# Fitting a nanobody to CopC

How does a binder grip a surface that is partly greasy and partly acidic? This site on the copper resistance protein CopC, from Alphaproteobacteria, posed that problem. Its strands mixed isoleucines and glycines with polar residues, while nearby loops carried carboxylates, which are costly to bury without a partner.

The target sequence: MNHFLKLLTLVSFGTAVFSQALAHSDIEMTIPDNEAILEEVPETITIHMISKVRLTKVEMQYEDHPIVKIDISEYKKFQKEFTLTIETMGAGIYGIFWRALGQDGHPMNGSFTFTVIE

The starting nanobody: QVQLVESGGGSVQAGGSLRLSCAASGKLSPGYRVGWFRQAPGKEREGVAALSVASGSTYYADSVKGRFTVSLDNAKNTVYLQMNSLKPEDTALYYCAATPWSFGNWGLGAPWEYWGQGTQVTVSA

This is the structural model for those sequences.
């Protein structure tokens, strides 16, 4: 009796959370992970998309500095994985914003952050 | 979820000093900014000073540069505002605030998420 009730509760909770997460994700993963806390500034970032896309823009913002464009000229094809060189600015918060087109031409965008501590 | 409680307000004559404290209950992660805002009677709330938890970088309104210093004691989870050379126009209700950093929304003019109740500073001529 108790085990049966516990199983029903877990299934209901998991289903609700899973449905909401799927509605808002075009990213399979990033390196660094979103909201990661690191002790060293990475020289590159990696974006893994769920499906093949063509990147159209990637921007970085370090702390309150002006937003700068990341060079994406190497990536001209539809693909799932992109590794991009970033300028190292030291300890602080790095934000990445990206924009892409799907193979059917629909636009998509997203962002992630990571924080470097001393 | 962050809760903020200010203290250290009071009355002082022009040219004097006060130190405001803001105790945070809850995590001030490296991805946060912390800061101070003020609202004078009949005026809009304005940003005074801010600090990046991760980098320690500080930001000040022009009207307080050189007179005010914001700092963070990570061990005590407490934000300070040292106010020197106070003027009557510094009279206001001072708020401690904290916010996670967000892309494109930075500095004192950006939206801030967590707020204290405020502490009164009164500077008499």
């Amino acid at each position: 009796m108790n085990h049966f009730l516990k199983l029903l509760t877990l299934v209901s909770f998991g289903t609700a959370v899973f449905s909401q997460a799927l509605a808002h994700s075009d990213i399979e993963m990033t390196i660094p992970d979103n909201e990661a806390i690191l002790e060293e500034v990475p020289e590159t970032i990696t974006i893994h998309m769920i499906s093949k896309v063509r990147l159209t823009k990637v921007e970085m913002q370090y702390e309150d500095h002006p937003i700068v464009k990341i060079d994406i000229s190497e990536y001209k094809k539809f693909q799932k994985e992109f590794t991009l060189t970033i300028e190292t600015m030291g300890a602080g918060i790095y934000g990445i914003f990206w924009r892409a087109l799907g193979q059917d031409g629909h636009p998509m965008n997203g962002s992630f952050t990571f924080t470097v501590i001393e | 979820q962050v809760q903020l409680v200010e203290s250290g307000g009071g009355s002082v004559q022009a040219g004097g000093s006060l130190r405001l404290s803001c105790a945070a209950s809850g995590k001030l992660s490296p991805g946060y900014r912390v800061g101070w805002f003020r609202q004078a009677p009949g005026k809009e709330r304005e940003g005074v000073a801010a600090l990046s938890v991760a980098s320690g970088s500080t930001y000040y309104a022009d009207s307080v540069k050189g007179r005010f210093t914001v700092s963070l004691d990570n061990a005590k989870n407490t934000v300070y505002l040292q106010m020197n050379s106070l003027k009557p126009e510094d009279t206001a209700l001072y708020y401690c605030a904290a916010t996670p950093w967000s892309f494109g929304n930075w500095g004192l003019g950006a939206p801030w998420e967590y707020w204290g109740q405020g502490t009164q500073v009164t500077v008499s001529a």

Residues are numbered sequentially along each chain, without an antibody numbering scheme. All structures and binding effects came from computation, and none was measured. Each candidate was built from, and compared with, the best design so far, called the parent.

## Gly31→Tyr/Arg33→Tyr/Ser55→Asn/Gly104→Leu

Introduced into the starting design, these swaps produced a large predicted loss in binding. The binder's Ser55 had hydrogen-bonded to target Glu63, and its Gly104 backbone to target Gln61. Gly31 only grazed the target, and Arg33 had no steady contact. Added bulk may have crowded the interface, but no reliable pose emerged to show where.

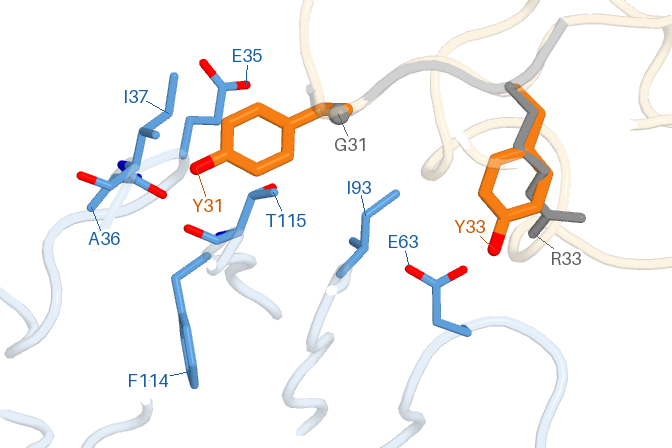
Gly31→Tyr/Arg33→Tyr overlaid on the parent's pose near target Glu35, Ile37 and Ile93, with old side chains gray, new ones orange and target residues blue. Dashes in these pictures mark polar contacts in a single prediction; only those that persist from model to model count as bonds in the text.

## Phe103→Pro

With this swap, binding was expected to fall far below the parent's. In the binder's CDR3, Phe103 had lain across a broad target patch including Gln61, Ile67, Gly95 and Phe97. Proline covers much less surface and restricts the backbone, either of which could explain why the model could not place this candidate.

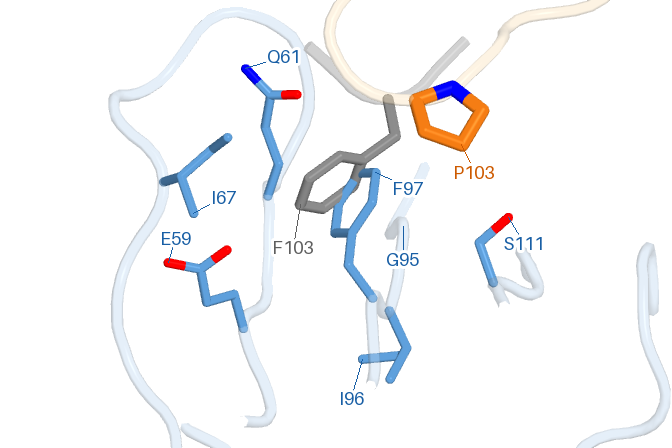
Phe103→Pro beside target Gln61, Ile67, Gly95 and Phe97.

## Gly31→Thr

Following this swap, the complex showed essentially unchanged predicted binding, and the parent stayed. Threonine in CDR1 brushed target Ile93 and Thr115 just as glycine had, suggesting room for a small side chain but little reward.

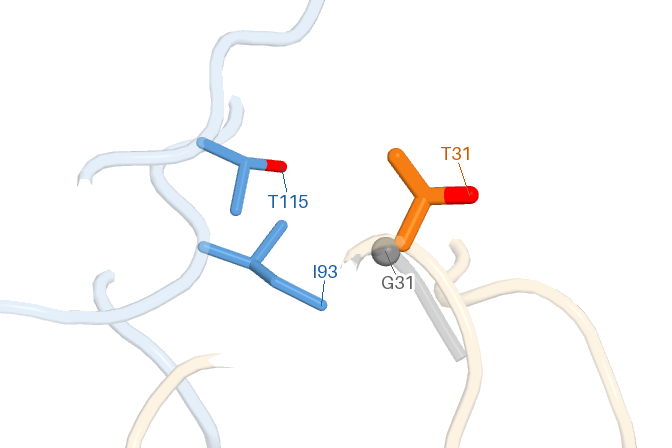
Gly31→Thr beside target Ile93 and Thr115.

## Trp106→Thr

This swap produced a predicted gain in binding and gave a new parent. The CDR3 tryptophan had rested against target Gln61 and Asp64, whereas threonine kept only Asp64. A small polar group may suit that acidic edge better than a bulky ring, although the contacts alone did not explain the gain.

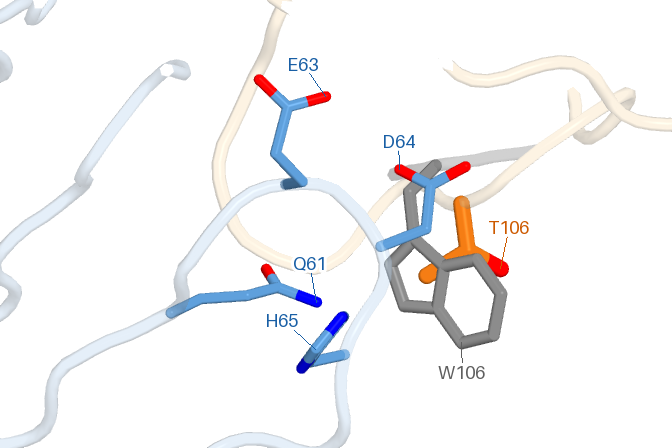
Trp106→Thr near target Gln61, Glu63 and Asp64.

## Trp101→Tyr

Once this candidate was considered, expected binding dropped sharply. The binder's Trp101 had covered target Gln61, Glu63, Ile93, Gly95 and Thr113, and hydrogen-bonded to the Glu63 backbone. Tyrosine yielded no dependable pose, so aromatic character alone seemed insufficient. Glycine leaves a strand's surface open, and the broad indole probably filled that space better.

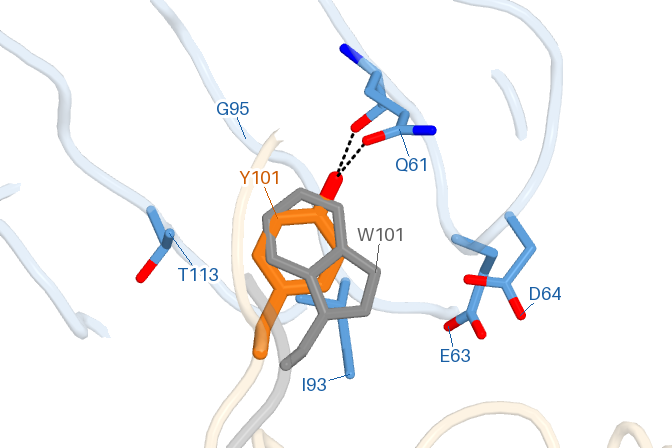
Trp101→Tyr among target Gln61, Glu63, Ile93 and Gly95.

## Tyr59→Lys/Trp101→Ser

Following these swaps, modelled binding was severely impaired, with no convincing pose. In CDR2, Tyr59 had leaned on target Asp64, which lysine could in principle pair with. Losing the indole at 101 was the likelier cause, given the previous candidate, but the effects were not separated.

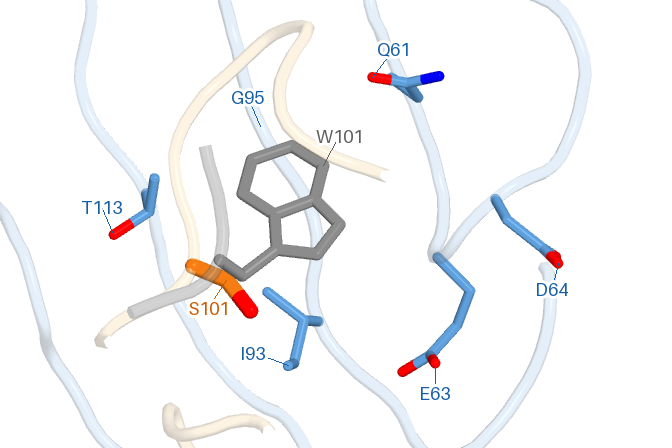
Trp101→Ser among target Gln61, Ile93, Gly95 and Thr113.

## Arg33→Gln

Introduced into the parent, this swap produced no net change in predicted binding. The CDR1 arginine had only just reached target Asp64, and glutamine made no lasting contact. The charge apparently contributed little in this parent.

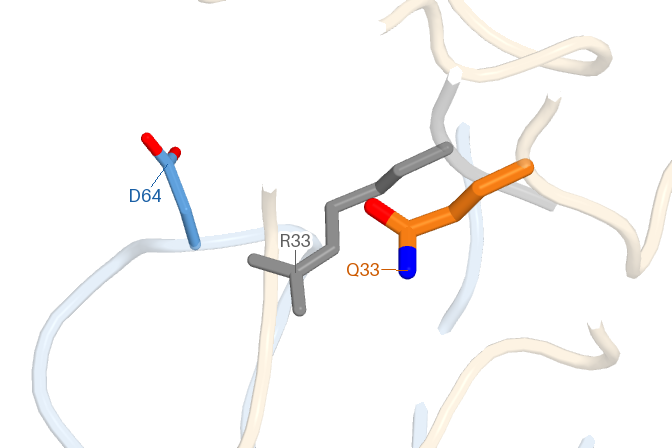
Arg33→Gln near target Asp64.

## Ser52→Gly

This candidate was expected to stay level with the parent. The CDR2 serine's hydrogen bond to target Glu63 disappeared, while the binder's Ser55 settled against that glutamate, perhaps compensating.

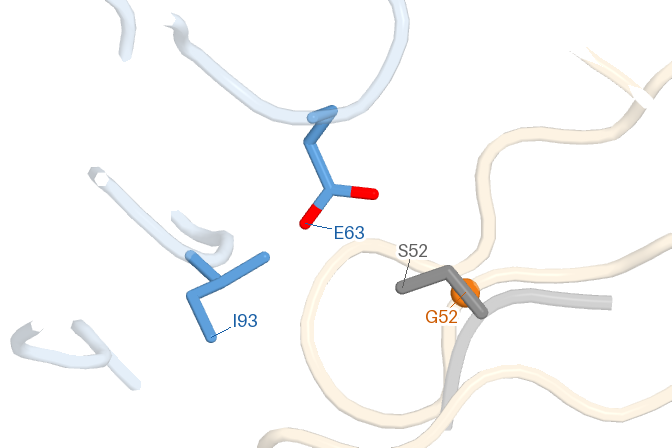
Ser52→Gly beside target Glu63 and Ile93.

## Gly31→Ile/Arg33→Lys/Ser52→Phe/Thr99→Ala

Following these swaps, the complex showed weaker predicted binding. The binder's Phe52 traded serine's hydrogen bond for packing against target Glu63 and Asp64, while Ile31, Lys33 and Ala99 made no steady contact.

The pose also shifted. Binder Tyr32 gained target Ile93, but Pro30 lost target Ile37, Trp101 its packing on Glu63, and Phe103 its contact with Ile96. Those losses may have outweighed the gains, though no single swap could be blamed.

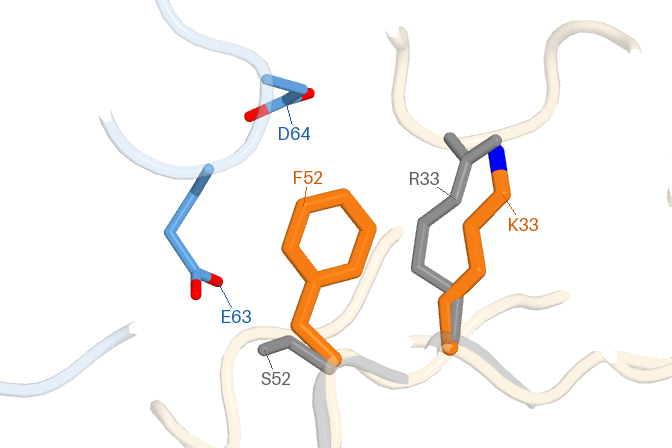
Ser52→Phe/Arg33→Lys near target Glu63 and Asp64, with the old binder overlaid on the new pose.

## Gly104→Ser

This swap produced a large predicted loss in binding and left the pose uncertain. The CDR3 glycine had bonded to target Gln61 through its backbone. Serine can offer the same bond, so the contacts did not account for the loss.

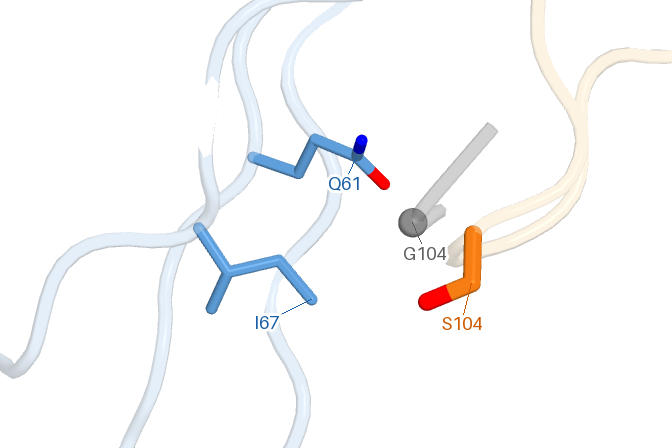
Gly104→Ser near target Gln61 and Ile67.

## Phe103→Pro

Tested on the parent that now carried Thr106, this swap was again expected to weaken binding greatly. No trustworthy pose remained, suggesting that this loop still relied on phenylalanine covering the target around Ile67, Gly95 and Phe97.

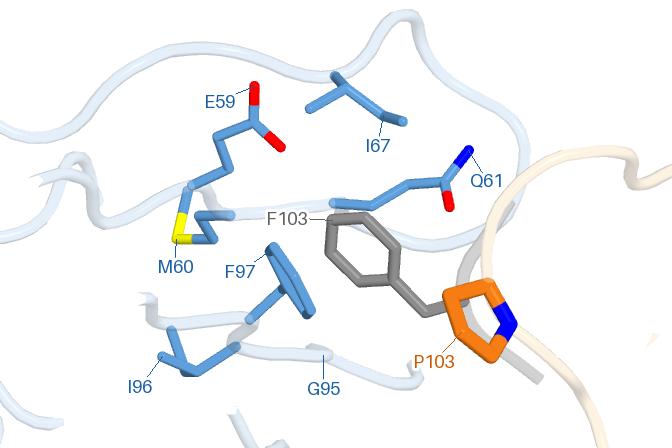
Phe103→Pro overlaid on the parent's pose near target Ile67, Gly95 and Phe97.

## Tyr59→Phe/Phe103→Trp/Gly104→Asn/Gly107→Thr

Following these swaps, predicted binding was about the same, and the parent was kept. On the binder, Phe59 still lay against target Asp64, Thr107 still hydrogen-bonded to it, and Trp103 covered phenylalanine's patch. Asn104 kept the backbone bond to target Gln61 and added contact with Ile67. Glycine was therefore not obligatory at 104, at least in this company.

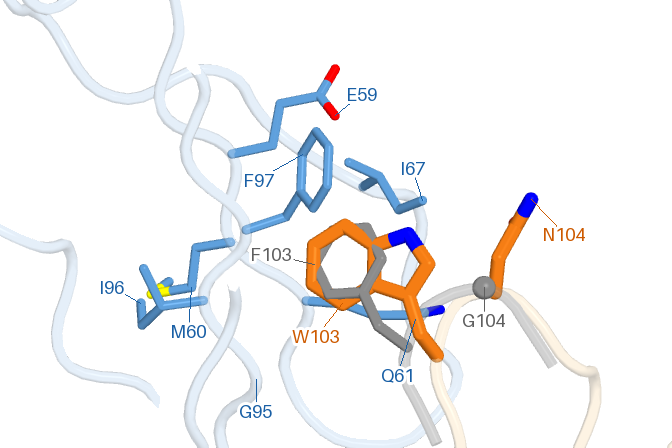
Phe103→Trp/Gly104→Asn beside target Gln61, Ile67 and Phe97.

## Leu28→Ile/Gly31→Thr/Ser102→Gln/Gly104→Leu

Introduced together, these swaps lowered predicted binding. Binder position 28 stayed clear of the target, Thr31 barely reached it, and Gln102 lost serine's faint touch on target Gln61. Leu104 kept the backbone bond and met target Ile67, but neighbouring Phe103 lost target Glu59, Met60 and Ile96. The CDR3 swaps may have displaced that ring.

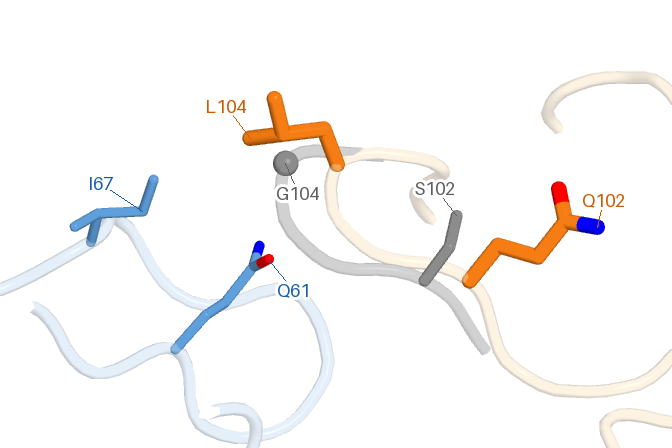
Gly104→Leu/Ser102→Gln near target Gln61 and Ile67.

## Pro100→Lys

With this swap, binding was expected to increase, and the candidate became the parent. The CDR3 proline had made no steady contact, whereas lysine formed a salt bridge with target Glu35. Its long, positively charged side chain plausibly recruited an acid the binder had left unused. In this new parent, Arg33 also formed a salt bridge with target Asp64.

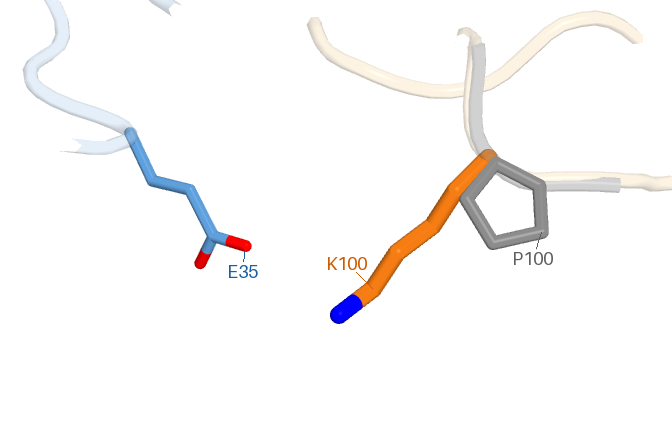
Pro100→Lys beside target Glu35.

## Pro30→Asp/Gly31→Met/Arg33→Ser/Ala54→Lys

Following these swaps, modelled binding was greatly impaired, and no pose was credible. The binder's Pro30 had nestled against target Ile37, Thr115 and Ile117, and Ala54 against Gly92. Both snug contacts received charged residues, the lightly touching Gly31 grew bulkier, and Arg33's salt bridge was removed. Any of these could have contributed.

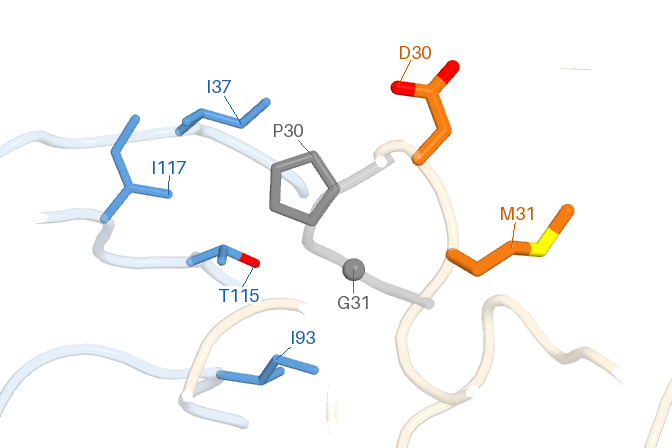
Pro30→Asp/Gly31→Met overlaid on the parent's pose near target Ile37, Ile93, Thr115 and Ile117.

## Gly31→Leu/Lys100→His/Trp101→Val/Phe103→His

These swaps produced a steep predicted loss in binding, without a reliable pose. Besides enlarging binder position 31, they replaced the lysine paired with target Glu35 with a mostly neutral histidine, and shrank both aromatics lying on the target's strands. The result fitted a need for Trp101 without isolating it.

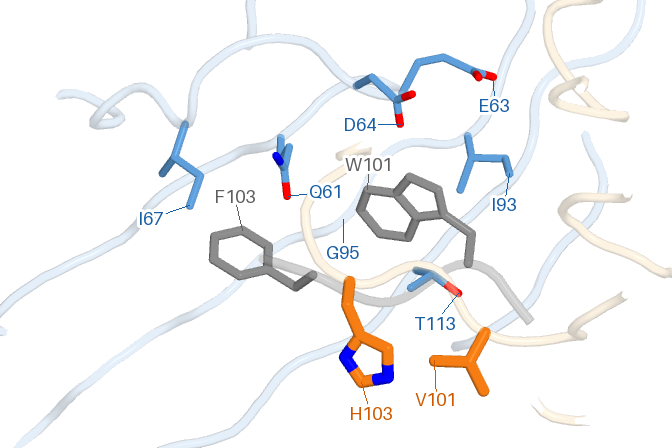
Trp101→Val/Phe103→His overlaid on the parent's pose near target Gln61, Ile67, Ile93 and Gly95.

## Arg33→Lys/Ser52→Phe

With this pair, expected binding rose, and both swaps were carried forward. The binder's Lys33 kept the salt bridge with target Asp64, while Phe52 replaced a hydrogen bond with packing on Glu63, Asp64 and Ile93. Binder Ser57, Trp101 and Asn105 gained hydrogen bonds to target Glu63, Asp64 and Gln61, respectively, although Thr106 left Asp64.

Covering Ile93 while the acids kept polar partners may have helped. The same pair had appeared in a losing candidate, but with Ile31 and Ala99, and without Lys100, so its setting seemed to matter.

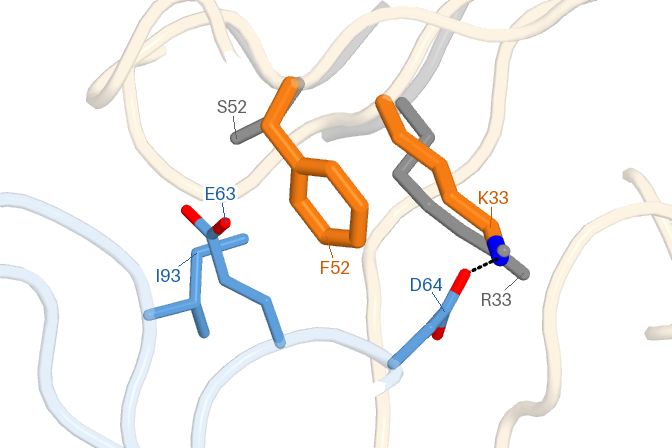
Ser52→Phe/Arg33→Lys beside target Glu63, Asp64 and Ile93.

## Thr99→Phe/Phe103→Pro/Asn105→Tyr/Gly109→Asp

Following these CDR3 swaps, the complex showed improved predicted binding, giving a new parent. The binder's Pro103 retained only target Gly95 from phenylalanine's patch, Tyr105 kept the backbone bond to Gln61, and Phe99 and Asp109 made no steady contact. Thr106 regained target Asp64, while Trp101 lost its hydrogen bonds and its contact with target Tyr94.

These contacts did not explain the gain. Proline alone had twice been very damaging, so the accompanying swaps, or those inherited since, may have let the loop accommodate it.

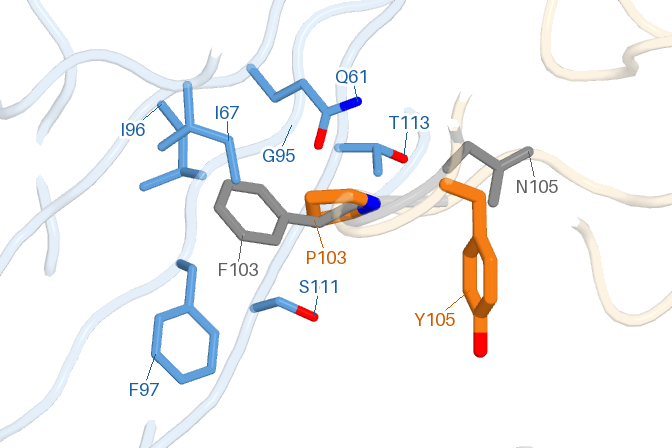
Phe103→Pro/Asn105→Tyr near target Gln61, Ile67, Gly95 and Phe97.

## The final design

That last candidate was the best overall, with a confidently modelled interface and far better predicted binding than the start. It carried Arg33→Lys/Ser52→Phe/Thr99→Phe/Pro100→Lys/Phe103→Pro/Asn105→Tyr/Trp106→Thr/Gly109→Asp.

Its sequence: QVQLVESGGGSVQAGGSLRLSCAASGKLSPGYKVGWFRQAPGKEREGVAALFVASGSTYYADSVKGRFTVSLDNAKNTVYLQMNSLKPEDTALYYCAAFKWSPGYTGLDAPWEYWGQGTQVTVSA

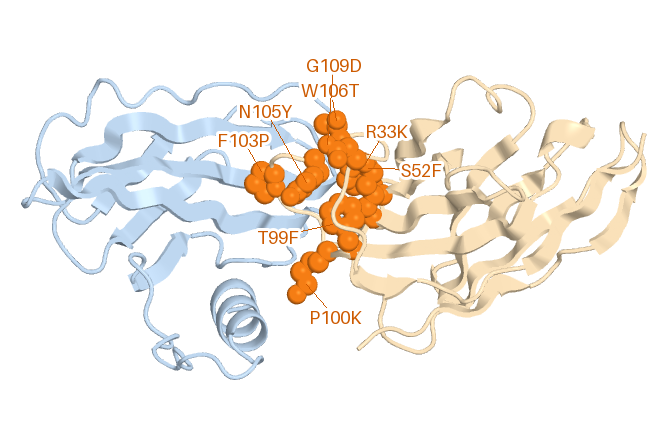
The final complex, with the target pale blue, the binder pale orange and side chains that differ from the start as orange spheres.

## What this target wants

The predictions favored a nonpolar core with polar partners around it. On the binder, that meant tryptophan at 101 over target Ile93 and Gly95, with Phe52 also reaching Ile93. Compact Pro30 sat against target Ile37 and Ile117, and Ala54 against Gly92, though neither was tested alone.

For the target's acids, the predictions favored lysine at binder position 100 for Glu35, lysine at 33 for Asp64, and serines at 55 and 57 for Glu63. Threonine was preferred to tryptophan at 106. The binder's backbone at 104 and 105 held target Gln61, and at 107 held Asp64.

They argued against replacing Trp101 with smaller residues, placing serine at 104, and probably adding charge at 30 or 54. Position 103 depended on context: a large aromatic suited the earlier loops, and proline was favored only amid other changes to the binder.